Engineer: Which surface of the target, a lipoprotein from Sinomonas atrocyanea, does this nanobody cover?

The target sequence: MLVPALLTAAALGLSGCSAQLSTKDSCAQYQSIEKNVSTLGGTPSSSQVSGVASQMGTLAQKASDDVKKDIAAIAEGLEGYANGDQSALSTSKVSGAVSHLHTVCSAG

The starting nanobody: QVQLVESGGGLVQAGGSLRLSCAASGSISNILLMGWYRQAPGKERELVAAINSDGKTNYADSVKGRFTISRDNAKNTVYLQMNSLKPEDTAVYYCNFLTLSLSSGDGLITDYWGKGTPVTVSS

The two are predicted to dock like this:
Amino acid sequence: MLVPALLTAAALGLSGCSAQLSTKDSCAQYQSIEKNVSTLGGTPSSSQVSGVASQMGTLAQKASDDVKKDIAAIAEGLEGYANGDQSALSTSKVSGAVSHLHTVCSAG
Amino acid sequence: QVQLVESGGGLVQAGGSLRLSCAASGSISNILLMGWYRQAPGKERELVAAINSDGKTNYADSVKGRFTISRDNAKNTVYLQMNSLKPEDTAVYYCNFLTLSLSSGDGLITDYWGKGTPVTVSS
């Protein structure tokens, strides 16, 4: 028996619904990227920062709506910095995103 | 707990020079950007100079040609050589380090600020 109410599963392709991470899993993957950052050394190169930006961008595409925009803003700031824009990580957009992610993902 | 400690400020006559330095007092890693900001009484804090992890520099127009920023990555220290000082350079100078995260409680991107060192340029 089933539930057609789940329904719209069809329209959903289904693929959209099953592809998006929960907020909890989005935070876990974000925190995994944070952990990997500790392996960059004392003075990360522009290419290493760009690699972190790529990981964040990939996560942003599948992250829950609660954190998706924050992760994307961080990815954009990291890539801007890696491309030579020294102000890219010092914007209110990036600092707000980092703060909001910290709040959401620490709530546990 | 990381604290940034500035030194080298003080009173100097117009035309003179000062060299500021700033170092972290704790374990710190992954420093992307080191910078100097200044705030004169009644004014907003403004960027003076910044230097990124690749050594590329950025200066406020008002200090270009007179100030030089440099960093020593092995010592996690930033310097500001200030030449041809003018009374308009009078301010409290703050260092700022922008990092990719340390552990727990910090976000991925974290700012550290010094307490400031006053610079007074007399005519």

Analyst: It covers several helices and their connecting loops. With each chain numbered sequentially, CDR1 and CDR2 meet the target's Gly42 to Ser46 stretch, Tyr81 and Gln86, while CDR3 lies against its Glu34, Val37, Leu89 and Val98. Every structure and outcome here is computed, not measured.

Engineer: The first mutant changes binder Asp54 to Ser and Asp106 to Leu. Asp54 hydrogen-bonds to target Ser46, and Asp106 has no steady partner. How would affinity compare?

Analyst: Predicted affinity is far lower, and no reliable binding pose emerges. Serine may be too short to keep that bond, but either substitution could be responsible.

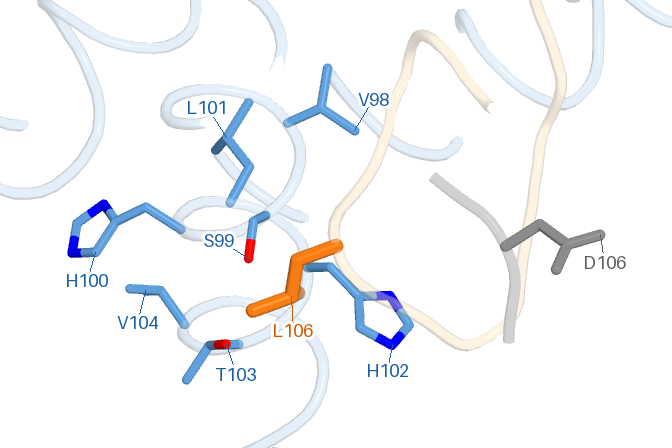
Asp106 to Leu, overlaid on the earlier pose near target His102, with the old side chain gray, the new one orange and the target blue. The close-ups each come from a single predicted structure, whose polar contacts are dashed; a bond that most other predictions lack is treated as absent in the text.

Engineer: Binder Leu98 rests on target Leu89, and Ile109 on target Leu89 and Val98. Is Leu98 to Trp with Ile109 to Leu bad news?

Analyst: Yes, predicted binding is weaker. The tryptophan adds target Ser90, Val94 and Ser95, while the leucine keeps the same partners. More contact is evidently no guarantee of a better fit.

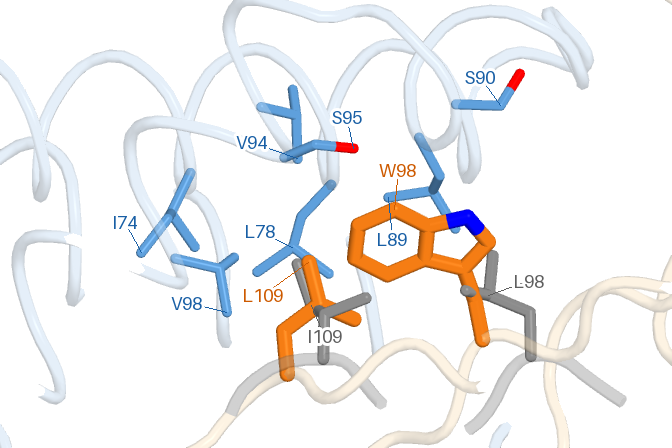
Leu98 to Trp and Ile109 to Leu beside target Leu89, Val94 and Val98.

Engineer: Binder Ser53 touches target Thr43 and hydrogen-bonds to Tyr81 and the Pro44 backbone. Does Ser53 to Glu reduce binding?

Analyst: Yes, sharply in the prediction, leaving no dependable pose. A long, charged side chain probably cannot fit where the small hydroxyl does.

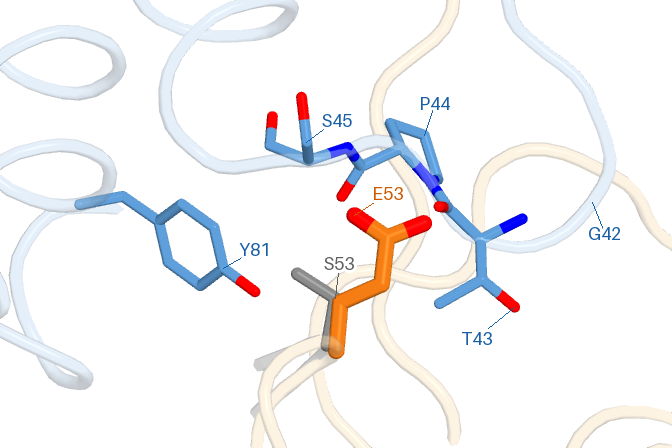
Ser53 to Glu, overlaid on the earlier pose near target Thr43, Pro44 and Tyr81.

Engineer: Binder Leu102 has no steady contact, and Gly105 grazes target His102. Does Leu102 to Gly with Gly105 to Leu undermine the interface?

Analyst: No, predicted binding improves, making this the best design so far. Gly102 brushes target Glu34 and Val37, and Leu105 finds no lasting partner. These contacts explain little, though moving a flexible glycine may help CDR3 settle.

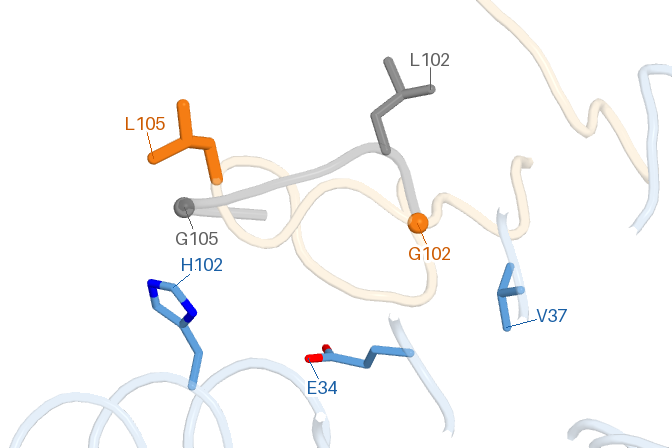
Leu102 to Gly and Gly105 to Leu near target Glu34, Val37 and His102.

Engineer: Imagine that design with Leu33 to Ser and Gly102 back to Leu. Leu33 lies against target Gln86, and Gly102 has only those light contacts. How does it compare?

Analyst: Computed affinity is much lower. Ser33 hardly reaches Gln86, although Leu102 meets target Val37 and Leu105 meets target His102. Binder Ser53 loses a bond to Tyr81, and binder Leu108 leaves Glu34 and Val37. Either substitution might cause this wider shift.

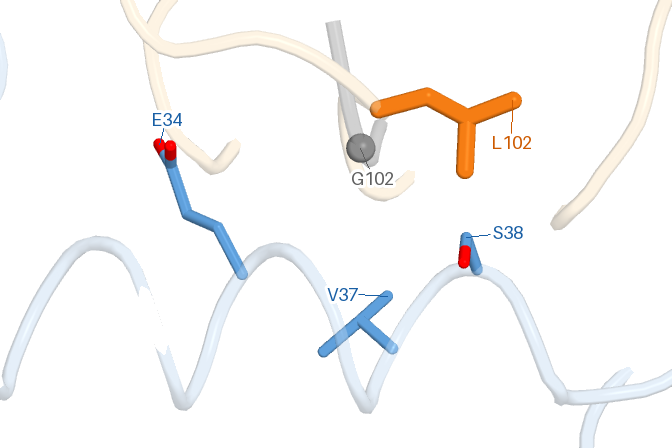
Gly102 to Leu beside target Glu34, Val37 and Ser38.

Engineer: Binder Asn52 sits against target Tyr81 and Gln86, and Leu98 against Leu89. Is Asn52 to Asp with Leu98 to Ile bad news?

Analyst: No, predicted binding strengthens, and both carry forward. The old contacts remain, and Asp52 adds a hydrogen bond to Gln86, whose amide suits a carboxylate. Binder Leu108 also gains a backbone bond to target Tyr30 and contact with target Met56. The credit cannot be divided between the substitutions.

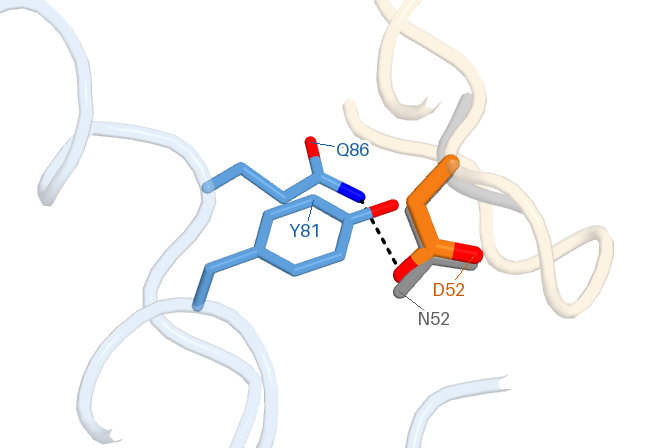
Asn52 to Asp beside target Tyr81 and Gln86.

Engineer: Binder Leu32 nestles among target Pro44, Val49 and Tyr81, its backbone bonding to Tyr81, while Asn58 skims Gln86. Does Leu32 to Thr with Asn58 to Met reduce binding?

Analyst: Yes, predicted binding falls steeply, with no convincing pose. Threonine may underfill that hydrophobic pocket, though the methionine could contribute.

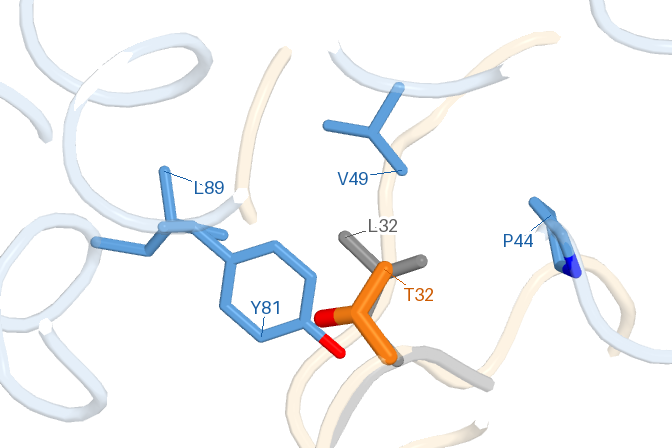
Leu32 to Thr, overlaid on the earlier pose near target Pro44, Val49 and Tyr81.

Engineer: Binder Gly102 lightly contacts the target helix from Glu34 to Ser38, and Ile109 lies on target Leu78, Leu89 and Val98. Does Gly102 to Glu with Ile109 to His undermine the design?

Analyst: Yes, severely in the prediction. Glu102 meets Ser38, and His109 trades its hydrophobic contacts for a bond to the Leu89 backbone. Binder Leu108 shifts from target Tyr30, Glu34 and Met56 to Ile74. A polar ring probably suits this greasy patch poorly, but the glutamate may also matter.

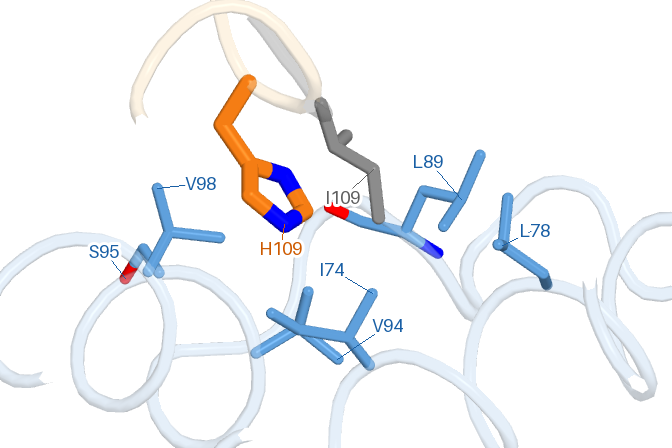
Ile109 to His among target Leu78, Leu89 and Val98.

Engineer: Binder Asp54 now hydrogen-bonds to both the side chain and backbone of target Ser46. How would affinity compare with Asp54 to Tyr alone?

Analyst: It is predicted to be far lower. The ring lies against Ser46 and Tyr81, but both bonds vanish, and binder Asn73 leaves target Thr43. New contacts elsewhere do not compensate, suggesting that Ser46 needs a compact hydrogen-bond acceptor.

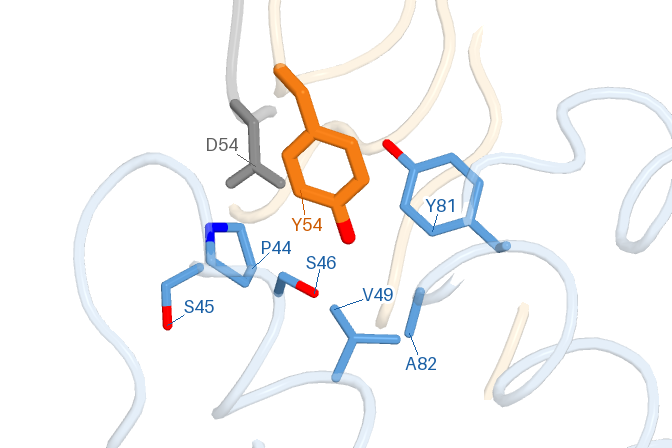
Asp54 to Tyr beside target Ser46 and Tyr81.

Engineer: Binder Thr110 makes no steady target contact. Is Thr110 to Val bad news?

Analyst: No, predicted binding improves, giving a new best design so far. The valine has no steady contact either, but binder Asp106 gains a backbone bond to target His102 while Ile109 leaves target Leu89. The effect is presumably indirect, through the shape of CDR3.

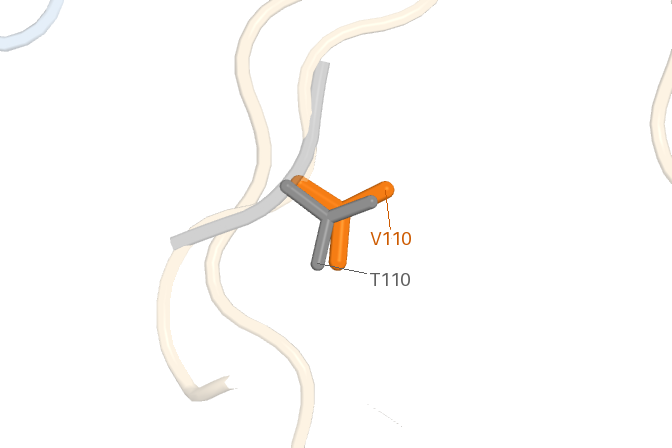
Thr110 to Val, with no target residue close enough to draw.

Engineer: Binder Leu100 presses against target Val37. Does Leu100 to Ile reduce binding?

Analyst: Yes, predicted binding drops. Isoleucine keeps Val37 and adds Leu78, but binder Leu33 leaves Tyr81 and Asp52 loses its bond to Gln86. The backbone bond to target His102 passes from Asp106 to Ser104. Branching nearer the backbone may nudge the binder out of position.

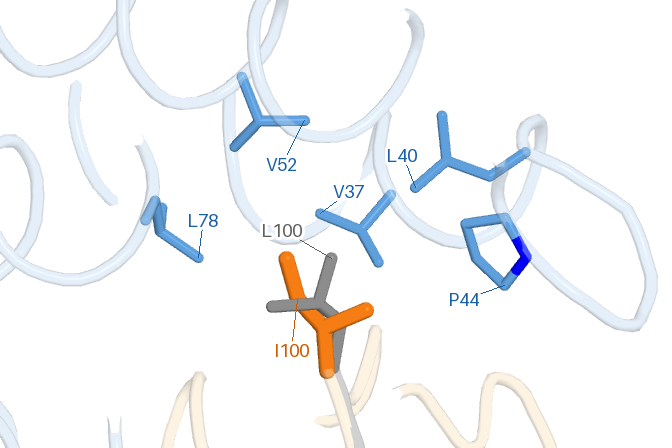
Leu100 to Ile near target Val37 and Leu78.

Engineer: Binder Leu105 only grazes target His102. Does Leu105 to Asn undermine anything?

Analyst: No, predicted binding keeps pace, and Leu105 stays. Asparagine makes the same faint contact, so hydrophobicity seems unimportant here.

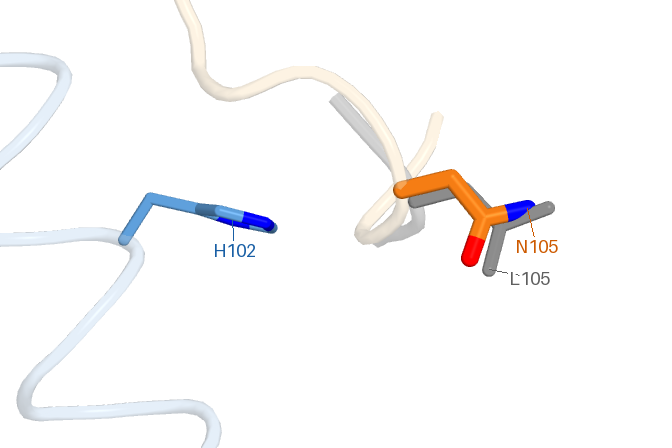
Leu105 to Asn near target His102.

Engineer: Return to binder Leu100, against target Val37. How would affinity compare with Leu100 to Trp?

Analyst: Modelled affinity is far lower, with no trustworthy pose. The indole is probably too large for this space, which seems sensitive to shape as well.

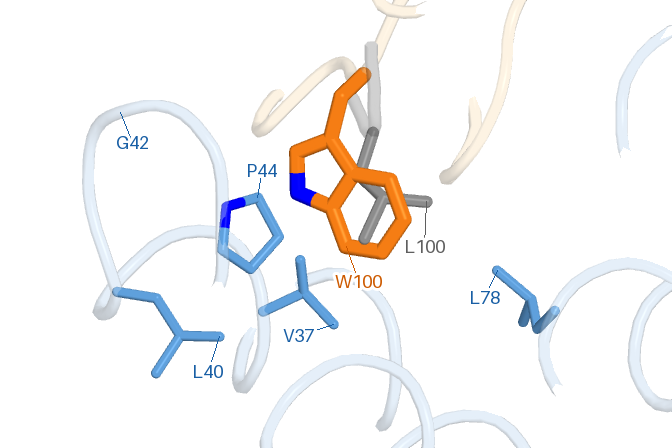
Leu100 to Trp near target Val37, Leu40 and Leu78.

Engineer: Is Leu32 to Tyr bad news, given binder Leu32's place among target Pro44, Val49 and Tyr81?

Analyst: Yes, predicted binding is much weaker, and no pose is reliable. Tyrosine probably overfills the pocket. Together with the threonine mutant, this suggests a preference for a medium, nonpolar side chain.

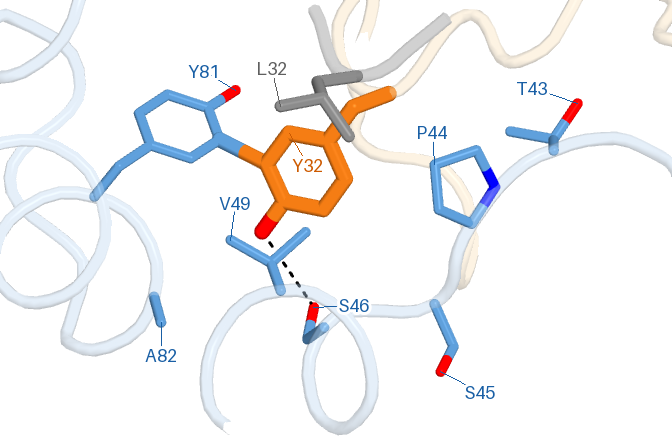
Leu32 to Tyr near target Pro44, Val49 and Tyr81.

Engineer: Binder Ser104 brushes target Glu34 and His102. Does Ser104 to Leu reduce binding?

Analyst: No, predicted binding holds, and the substitution is not kept. Leucine lies along target Gln31, Glu34 and Lys35, polar residues that probably offer it little reward.

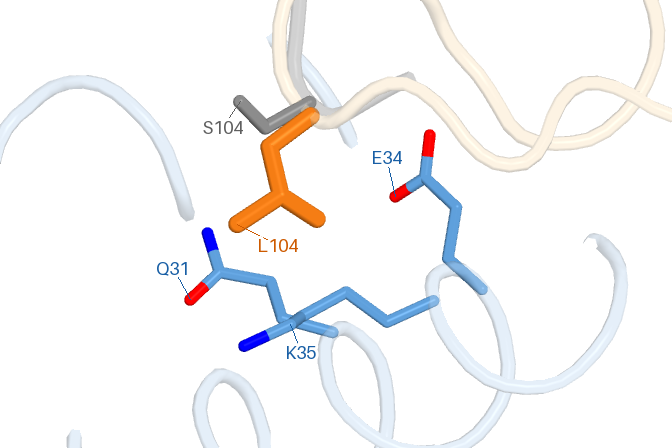
Ser104 to Leu beside target Gln31, Glu34 and Lys35.

Engineer: Binder Gly107 lightly touches target Tyr30, Glu34, Val98 and His102. Does Gly107 to Ser undermine the design?

Analyst: Yes, heavily in the prediction. Serine grazes only Val98 and His102. Neighbouring Leu108 loses its bond to target Tyr30 and its contact with Met56, and Asp52 loses its bond to Gln86. The loop may need glycine's small size or backbone freedom to seat Leu108.

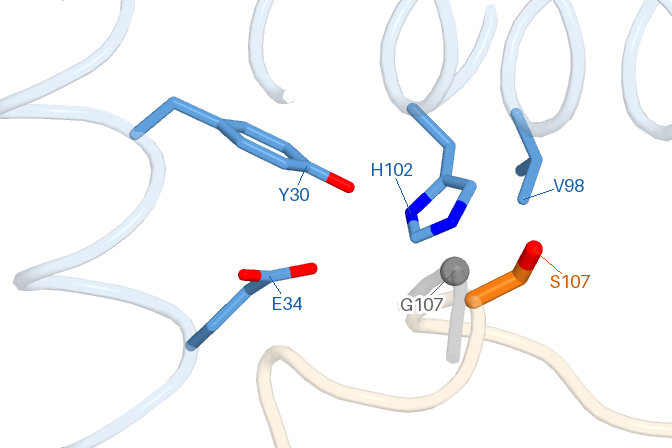
Gly107 to Ser among target Tyr30, Glu34, Val98 and His102.

Engineer: Binder Asn58 skims target Gln86. How would affinity compare with Asn58 to Ser?

Analyst: Predicted affinity is roughly unchanged, so Asn58 stays. Serine hydrogen-bonds to Gln86, but a bond at the edge may do little more than replace one to water.

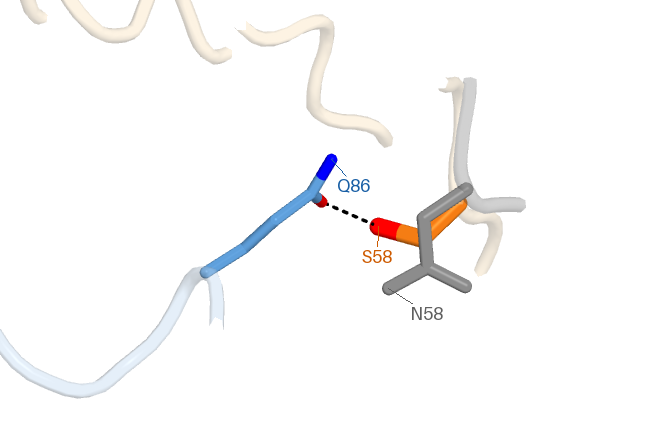
Asn58 to Ser beside target Gln86.

Engineer: Which design is best overall?

Analyst: The one combining Asn52 to Asp, Leu98 to Ile, Leu102 to Gly, Gly105 to Leu and Thr110 to Val. It is predicted to bind far better than the start, with a confidently modelled interface.

Its sequence: QVQLVESGGGLVQAGGSLRLSCAASGSISNILLMGWYRQAPGKERELVAAIDSDGKTNYADSVKGRFTISRDNAKNTVYLQMNSLKPEDTAVYYCNFITLSGSSLDGLIVDYWGKGTPVTVSS

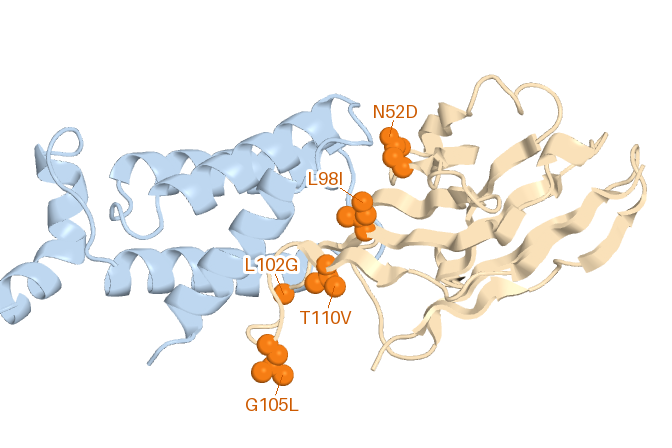
The final complex, with the target pale blue, the binder pale orange and the changed side chains as orange spheres.

Engineer: What does this target want from a binder?

Analyst: The predictions favor closely fitted anchors. On the binder, Leu32 fills the pocket at target Pro44, Val49 and Tyr81, small Ser53 bonds to Pro44 and Tyr81, and Asp54 bonds to Ser46. Binder Asn30 and Ile31 hold the target's Gly42 backbone, while Leu33 and Asp52 meet Tyr81 and Gln86.

In CDR3, they favor medium aliphatic side chains: Ile98 on target Leu89, Leu100 on Val37, Leu108 against Tyr30 and Met56, and Ile109 on Leu78 and Val98. Glycine suits binder position 107, and valine helps at 110. The support for Asp52, Ile98 and Gly102 comes only from paired substitutions, while positions 58, 104 and 105 tolerate the single changes tried.

They argue against aromatic rings at binder positions 32, 54 and 100, a long charged side chain at 53, and extra contacts gained at the cost of established hydrogen bonds.